Interviewer: One methionine stands out on this target, a greasy side chain on a long helix with acidic and basic residues crowded around it. The target is the regulatory protein MarR, a bacterial repressor of transcription, and the binder is a 92-residue minibinder. Here are the two sequences.
Target, MarR: MNQRKVIRCLRGLNCMVRRYTHSFAGRREVERLTGNNGWIIGYLADNDGIDIYQKTIEEHFMIARSTTSRILSSLEADGFIIRRSVDSDARLKKIELTDKSRAIREMMYMDIDSLERALLEGFSGRETYELVGYLDRMMENITRAHEQMQI
Starting binder: GDDDDEREERLANLLRDILYALKAAFVELTMLERKAEDEDDRREFRKYTDLAAKRILALMDALRTNEGQEERIEEGEELAGEVAEVIEEALS

The predicted pose of the binder on its target:
């Protein structure tokens, strides 16, 4: 069998899946709900555990102070963020996500089961079972090959 | 064996249906909250939006861990019914 063909299929499939998930209708709803400011929610979630301030956002995204302030005020009024003073400096307000924002972030990602159903439309249970087995074998082969390179 | 697998699949599918309904309600309630001119209405929509968010997160956790699914399904169905009434009244 042409080995190049299998690798090209896997790469092509990954590319198509990525494009499909980026056009997912849930992402459009998130942008409608957040006034196109879902990117801030994503940034805050990706940096959970780090104190993020308005100035952090201004500098990271290179956005004017007045624009950043307007966006954060809108998100706070809609219940997507909370701004809390820090003990060491009452003028510093760290920005925190609410459960509302965490739920929105979950909506930004297509759930795995919806993607599975789209990928496997027309597959029998037997075909699906066999396909997973083939993929597992490929992963085992690559793992073993990688271990041998590290001797 | 097979009977347990079929039961687990039925529970997971029911949980996903409830999750879908709550996600749709969450979107509608968030828009109603934003559009509300009456403070009492806005407060009620925000209350249900917050409850829906908590239930969505709990249902997703139950799917990931495969634990507590029956309890989360019952809780989700109850809230979905309450929210449906709130939305229907708001649109009447």
């Amino acid at each position: 069998m042409n080995q190049r063909k299998v690798i090209r299929c896997l790469r092509g499939l990954n590319c198509m899946v990525r494009r499909y998930t980026h056009s997912f209708a849930g992402r459009r709803e998130v942008e409608r709900l957040t006034g196109n400011n879902g990117w801030i929610i994503g940034y805050l979630a990706d940096n959970d555990g780090i104190d993020i301030y308005q100035k952090t956002i201004e500098e990271h995204f290179m956005i004017a102070r007045s624009t950043t302030s307007r966006i954060l005020s809108s998100l706070e009024a809609d219940g997507f963020i909370i701004r809390r003073s820090v003990d060491s400096d009452a003028r510093l307000k760290k920005i925190e996500l609410t459960d509302k924002s965490r739920a929105i972030r979950e909506m930004m990602y297509m759930d795995i089961d919806s993607l599975e159903r789209a990928l496997l439309e027309g597959f029998s249970g037997r075909e699906t079972y066999e396909l997973v087995g083939y993929l597992d074998r490929m992963m085992e082969n690559i793992t073993r090959a990688h271990e041998q390179m590290q001797i | 064996g097979d009977d347990d697998d079929e039961r687990e699949e039925r529970l997971a599918n029911l949980l996903r249906d409830i999750l879908y309904a709550l996600k749709a309600a969450f979107v509608e309630l968030t828009m109603l909250e934003r559009k509300a001119e009456d403070e009492d209405d806005r407060r009620e929509f925000r209350k249900y939006t917050d409850l829906a968010a908590k239930r969505i997160l709990a249902l997703m956790d139950a799917l990931r861990t495969n634990e507590g699914q029956e309890e989360r399904i019952e809780e989700g169905e109850e809230l979905a019914g309450e929210v449906a009434e709130v939305i229907e009244e708001a649109l009447s």
Where does that methionine sit in the starting complex?

Designer: It is the target's Met107, and the binder's first helix covers it with Lys23 and Phe26. Further along that helix, Thr30, Met31 and Arg34 reach the target's Leu33. The binder's second helix brings Lys54 to Asp99, Leu57 to Asp99, Arg102 and Ala103, and Met60 to Glu106. All of this is computed, not measured: the structures are models, and each effect comes from comparing how a structure prediction model scores the interfaces.

Interviewer: The first round makes four mutations in the binder: Arg16 to Lys, Phe26 to Leu, Arg34 to Gly and Arg46 to Val. Do they disrupt its association with the target?

Designer: Yes, the predicted association is severely disrupted, and the starting design remains the running best. Before the change, Phe26 lies against the target's Lys100, Ile104 and Met107, while Arg34 pairs with Asp78 and hydrogen-bonds to the backbone of Arg32 and Leu33. Arg46 also bonds to the backbone of Ala77. The variant has no reliable modelled position, so its new contacts can't be read. Losing an aromatic ring and two charged groups may all contribute, but the round can't separate them.

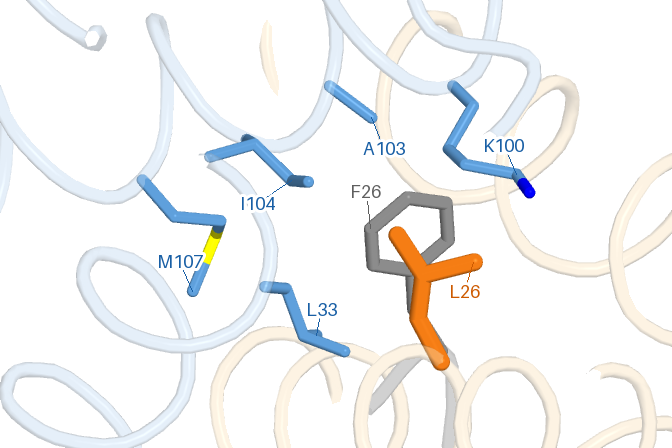
Close-up of the binder's Phe26 to Leu, old side chain gray and new one orange, with the target's Leu33, Lys100, Ala103, Ile104 and Met107 in blue. Each close-up shows one of several predicted models, with close polar atoms joined by dashes; the text goes by what most predictions agree on, which may be fewer bonds.

Interviewer: The next round starts from the same design, with Arg16 to Met, Lys54 to Glu and Leu57 to Phe. Does that strengthen how the binder holds onto the target?

Designer: No, binding is predicted to get much weaker, and the running best stands. Lys54, on the second helix, starts in a salt bridge with the target's Asp99. Glu54 would put a negative charge near that acid, a likely source of repulsion. Phe57 is also bulkier than the leucine it replaces, and the model gives no dependable placement for any of the three, so the blame stays shared.

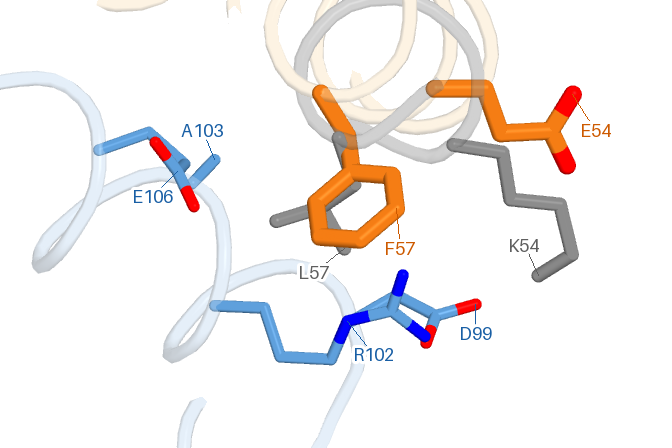
Close-up of the binder's Leu57 to Phe and Lys54 to Glu, with the target's Asp99, Arg102, Ala103 and Glu106.

Interviewer: Now Lys23 to Tyr, Glu33 to Gln, Leu57 to Asp and Met60 to Pro, together. Does this variant gain or lose affinity for the target?

Designer: It is predicted to lose a great deal of affinity, so it isn't carried forward. Glu33 gives up the charge that pairs with the target's Lys100, and Asp57 replaces a greasy contact with an acid beside the target's own Asp99. Proline at 60 is also a poor fit for the middle of a helix. Any of these could hurt; the modelled pose is too uncertain to rank them.

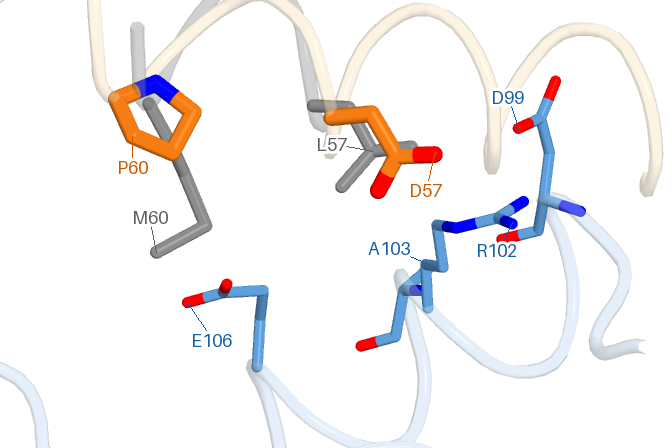
Close-up of the binder's Leu57 to Asp and Met60 to Pro, laid onto the earlier design's pose, with the target's Asp99, Arg102, Ala103 and Glu106.

Interviewer: Position 57 comes up alone this time, as Leu57 to Ala. Does it disrupt the association?

Designer: Yes, the association is predicted to be disrupted, plainly though not drastically, and the running best is unchanged. Leu57 covers the target's Asp99, Arg102 and Ala103. Alanine is much smaller and probably leaves part of that surface uncovered, although its own contacts can't be read with confidence.

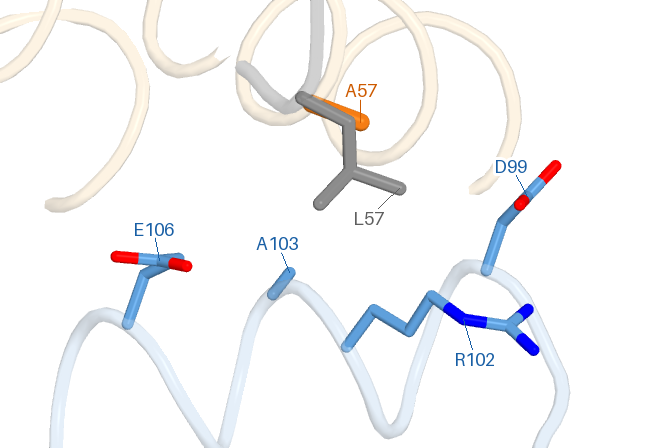
Close-up of the binder's Leu57 to Ala, with the target's Asp99, Arg102, Ala103 and Glu106.

Interviewer: Arg46 to Gly is next, also alone. Does it strengthen the hold on the target?

Designer: No, predicted binding stays roughly where it was, and the mutation isn't kept. Arg46, early in the second helix, loses its hydrogen bond to the backbone of the target's Ala77, and Gly46 has no steady contact. Meanwhile the binder's Lys23 picks up a salt bridge with the target's Asp111, which may offset the loss.

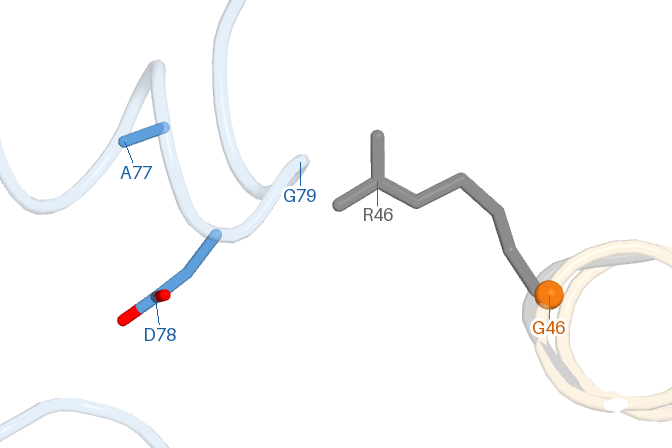
Close-up of the binder's Arg46 to Gly, with the target's Ala77, Asp78 and Gly79.

Interviewer: Then Arg34 to Gln. Does the variant gain or lose affinity?

Designer: It is predicted to gain affinity, and it becomes the running best. Arg34 has a salt bridge with the target's Asp78 and hydrogen bonds to the backbone of Arg32 and Leu33. Gln34 keeps the bond to Leu33's backbone and forms a hydrogen bond with Asp78 instead of the salt bridge. The contact count doesn't explain the gain, since Thr49 also lets go of Lys100. Perhaps a neutral polar group simply suits this spot better.

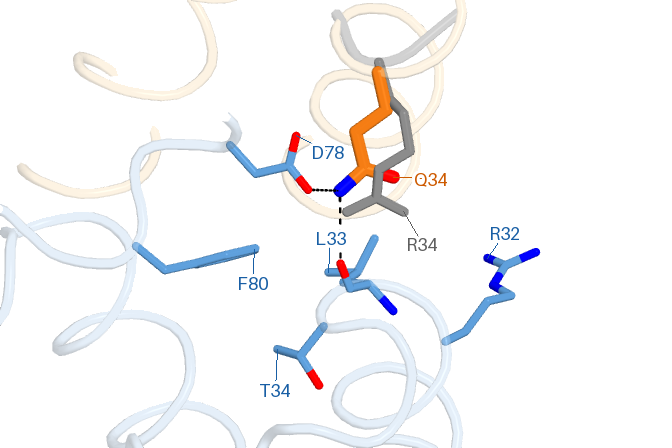
Close-up of the binder's Arg34 to Gln, with the target's Arg32, Leu33, Thr34, Asp78 and Phe80.

Interviewer: On top of Gln34 comes Thr49 to Gly. Does it disrupt the association?

Designer: No, the association is predicted to be unaffected, so the Gln34 design stays the running best. Thr49 only grazes the target's Lys100, and so does Gly49. Leu57 loses a contact with Glu106, at no visible cost. A side chain doing so little is probably easy to give up.

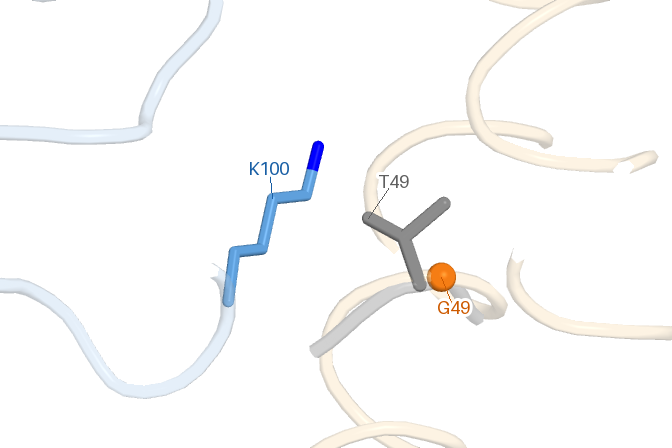
Close-up of the binder's Thr49 to Gly, with the target's Lys100.

Interviewer: Four mutations again: Lys23 to Glu, Leu57 to Phe, Met60 to Ile and Arg64 to Lys. Do they strengthen binding?

Designer: No, binding is predicted to weaken severely, and the running best holds. Lys23 sits over the target's Met107, with the acid Asp111 nearby, so Glu23 brings a charge likely to be unwelcome there. Arg64 pairs with the target's Glu106, a charge lysine could still match. With no trustworthy pose, neither Glu23 nor Phe57 nor Ile60 can be singled out.

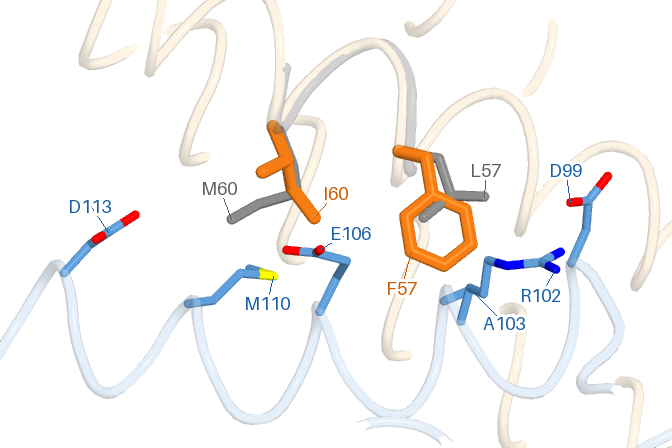
Close-up of the binder's Leu57 to Phe and Met60 to Ile, laid onto the earlier design's pose, with the target's Asp99, Arg102, Ala103, Glu106, Met110 and Asp113.

Interviewer: The following round has Lys23 to Arg, Lys54 to Arg, Ile56 to Val and Glu89 to Arg. Affinity gained or lost?

Designer: Gained, according to the prediction, and all four mutations join the running best. Arg23 still covers the target's Met107, and now reaches Met110 and forms a salt bridge with Asp111. Arg54 lies against Asp99 where lysine made a salt bridge, Val56 keeps its contact with Ala103, and residue 89 touches nothing before or after. Arg23 offers the clearest new contacts, but the gain belongs to the group.

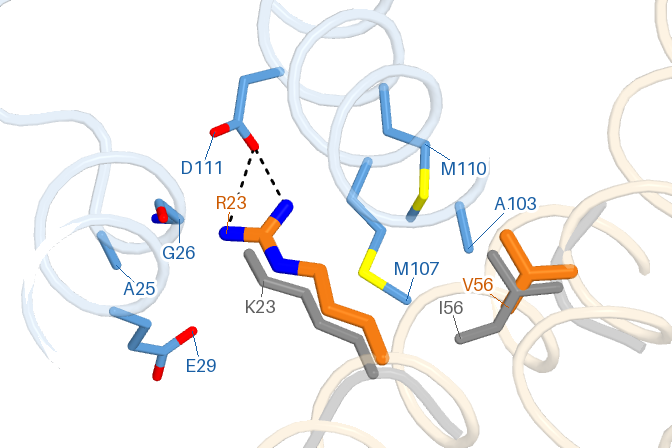
Close-up of the binder's Lys23 to Arg and Ile56 to Val, with the target's Ala25, Gly26, Glu29, Ala103, Met107, Met110 and Asp111.

Interviewer: Arg16 returns, this time alone, as Arg16 to Met. Does that disrupt the association?

Designer: Yes, a large disruption is predicted, and the running best stays. The contacts don't explain it well: Arg16, near the start of the first helix, packs against the target's Arg117, a like charge, so removing it might have been expected to help. The variant's pose is unclear, and the reason stays open.

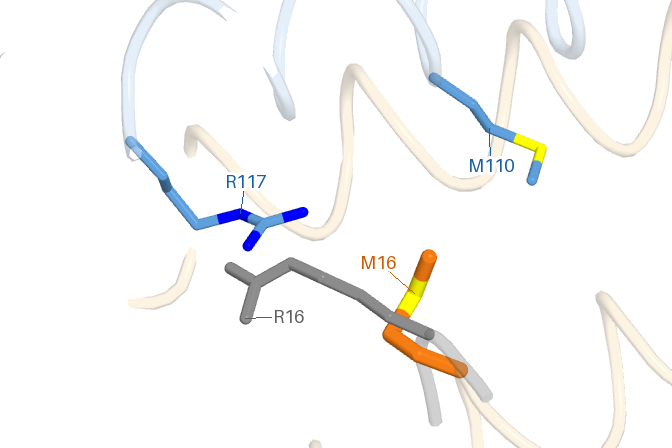
Close-up of the binder's Arg16 to Met, laid onto the earlier design's pose, with the target's Met110 and Arg117.

Interviewer: Next, Arg16 to Glu, Arg54 to Ile, Val56 to Ala and Met60 to Lys. Is the hold any stronger?

Designer: No, it is predicted to be far weaker, and nothing is carried forward. Arg54 loses its positive charge beside the target's Asp99, Ala56 offers less surface to Ala103, and Lys60 puts a charge where methionine covers Glu106 and Met110. Replacing Arg16 is already costly by itself, so it may account for much of this, but the others can't be cleared.

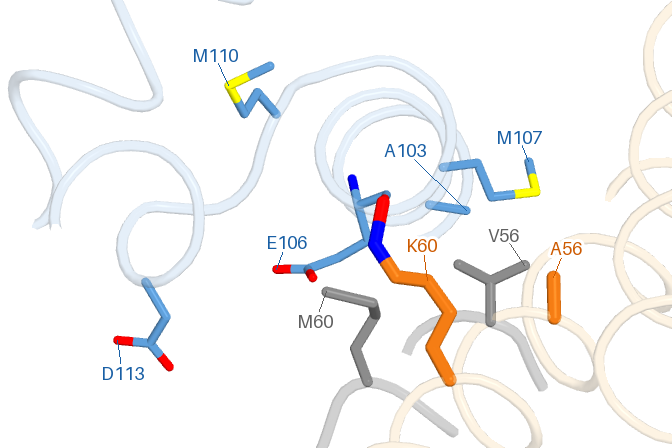
Close-up of the binder's Met60 to Lys and Val56 to Ala, with the target's Ala103, Glu106, Met107, Met110 and Asp113.

Interviewer: Now Tyr20 to Arg, Gln34 to Leu, Thr49 to Val and Arg64 to Lys. Does affinity go up or down?

Designer: Down, by a plain margin in the prediction, so the running best is kept. Tyr20 lies on the target's Met110, and Arg20 only brushes it. Leu34 still touches Asp78 but can't hydrogen-bond to Leu33's backbone. Val49 stays on Lys100, and Lys64 keeps the salt bridge with Glu106. Suspicion falls on positions 20 and 34, without proof.

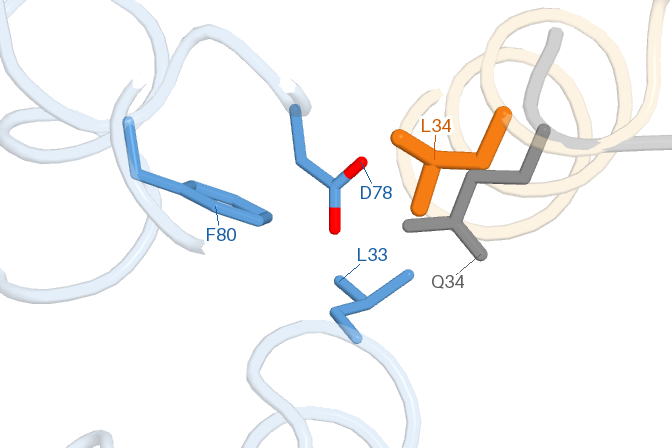
Close-up of the binder's Gln34 to Leu, with the target's Leu33, Asp78 and Phe80.

Interviewer: Leu57 to Ile comes by itself. Does it disrupt the association?

Designer: No, the association is predicted to be promoted, and Ile57 enters the running best. It keeps the target's Asp99 and Arg102 but gives up Ala103, which Phe26 now touches while Val56 lets go. Met60 also gains Tyr109. Isoleucine is as greasy as leucine but branches closer to the backbone, and that shape may let the neighbors settle differently.

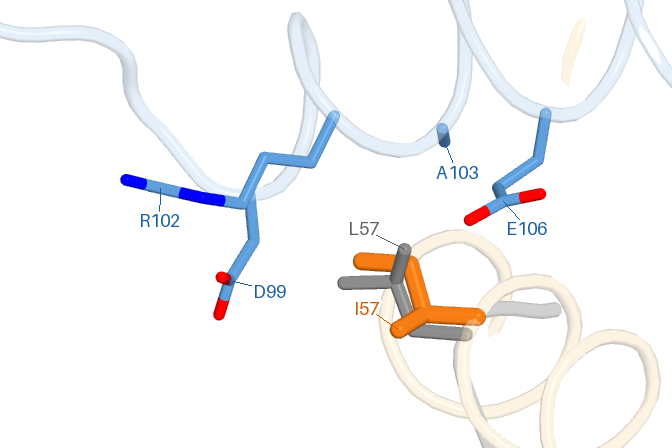
Close-up of the binder's Leu57 to Ile, with the target's Asp99, Arg102, Ala103 and Glu106.

Interviewer: Three mutations follow: Met31 to Leu, Thr49 to Gly and Met60 to Gly. Do they strengthen binding?

Designer: Yes, binding is predicted to strengthen, and all three are kept. Leu31 touches the target's Leu33 as well as Arg32. Gly49 loses Lys100, but the binder's Asp50 now forms a salt bridge with it. Gly60 gives up Tyr109 and Met110 and barely meets Glu106, while Phe26 reaches Leu33 and Val56 regains Ala103. Those new contacts may outweigh the losses, but no single mutation earns the credit.

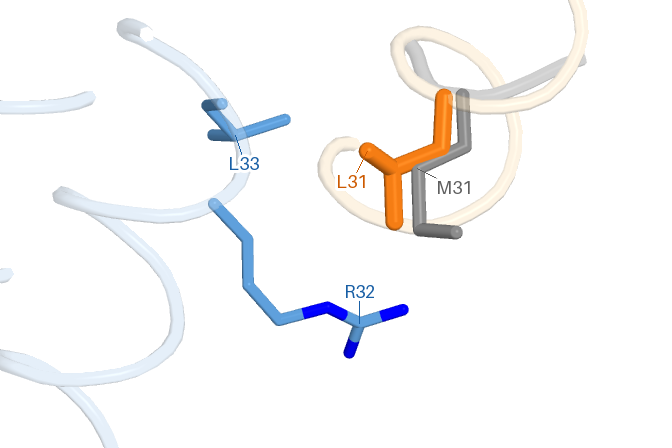
Close-up of the binder's Met31 to Leu, with the target's Arg32 and Leu33.

Interviewer: Arg64 to Glu, alone. Is affinity gained or lost?

Designer: Lost, and heavily, by prediction; the running best stays. Arg64, on the second helix, pairs with the target's Glu106 and packs on Tyr109. Glu64 has no steady contact, most likely because two negative charges repel.

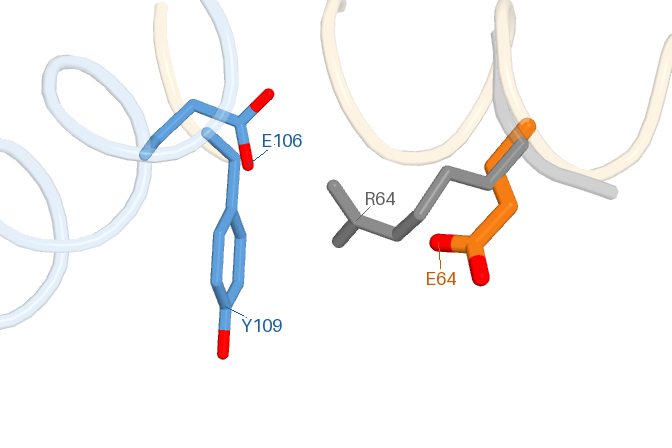
Close-up of the binder's Arg64 to Glu, with the target's Glu106 and Tyr109.

Interviewer: And Glu88 to Arg, on the third helix. Does it disrupt the association?

Designer: No, the association is predicted to be unaffected, and the mutation isn't adopted. Neither side chain steadily touches the target, so even a reversed charge has little to act on.

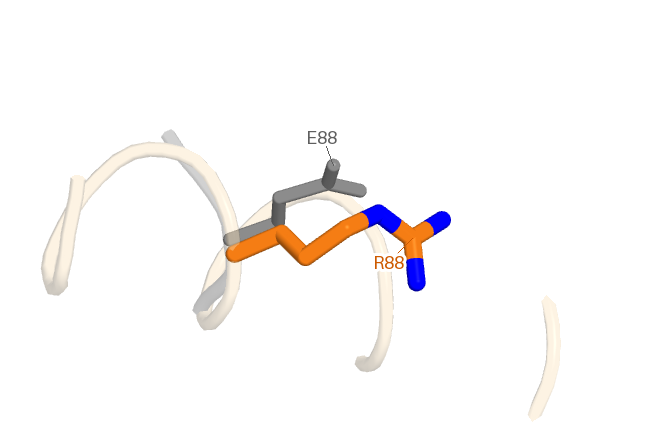
Close-up of the binder's Glu88 to Arg, with no target residue near enough to be drawn.

Interviewer: Arg54 to Lys reverses an earlier change. Does it strengthen the hold?

Designer: No, predicted binding stays about level, and Arg54 remains. Arginine packs on the target's Asp99, and lysine forms a salt bridge with it. Either positive side chain seems to suit that acid.

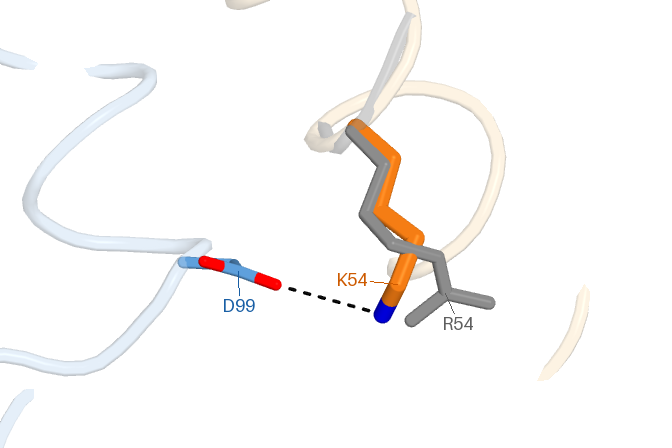
Close-up of the binder's Arg54 to Lys, with the target's Asp99.

Interviewer: What about Val86 to Thr? Does affinity change?

Designer: Neither up nor down, in the prediction, and the running best is unchanged. Position 86 is on the third helix, away from the target, and neither residue makes steady contact.

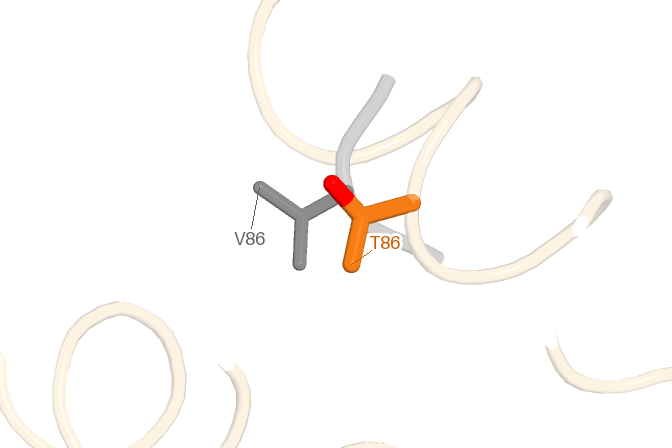
Close-up of the binder's Val86 to Thr, with no target residue near enough to be drawn.

Interviewer: So which design comes out best overall?

Designer: The one from the round with Leu31, Gly49 and Gly60, which also carries Arg23, Gln34, Arg54, Val56, Ile57 and Arg89. It is predicted to be far better than the start, though whether it really binds is unknown.
Final binder: GDDDDEREERLANLLRDILYALRAAFVELTLLEQKAEDEDDRREFRKYGDLAARRVIALGDALRTNEGQEERIEEGEELAGEVAEVIERALS

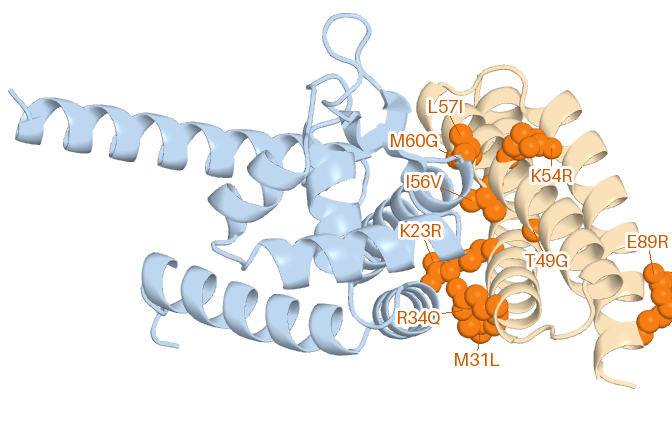
The whole final complex, target pale blue and binder pale orange, with side chains that differ from the start as orange spheres.

Interviewer: What does this target want from a binder?

Designer: The predictions favor a greasy core edged with matched charges. On the first helix, Phe26 covers the target's Leu33, Lys100, Ala103, Ile104 and Met107, and an aromatic ring looks worth keeping, though its one replacement came in a group. Tyr20 on Met110 carries the same doubt. Position 34 favors a neutral polar side chain that can bond to Leu33's backbone.

Positive charge belongs opposite the target's acids: Arg23 at Glu29 and Asp111, Arg or Lys54 at Asp99, and Arg64 at Glu106, where a switch to glutamate alone is very costly. Arg16 should stay too; in the final model it pairs with Asp113, yet why methionine fails there so badly isn't settled. Glu33 and Asp50 answer Lys100 with the opposite charge.

Position 57 wants a mid-sized greasy side chain: isoleucine beats leucine, and alanine falls short. Phenylalanine and aspartate there appear only in failing groups. Position 49 tolerates glycine, and position 60 accepts it in one favorable group, so not every contact needs filling. What to avoid is an acid facing an acid, or a trimmed side chain at the core. Changes at 86 and 88, away from the target, are predicted to matter little.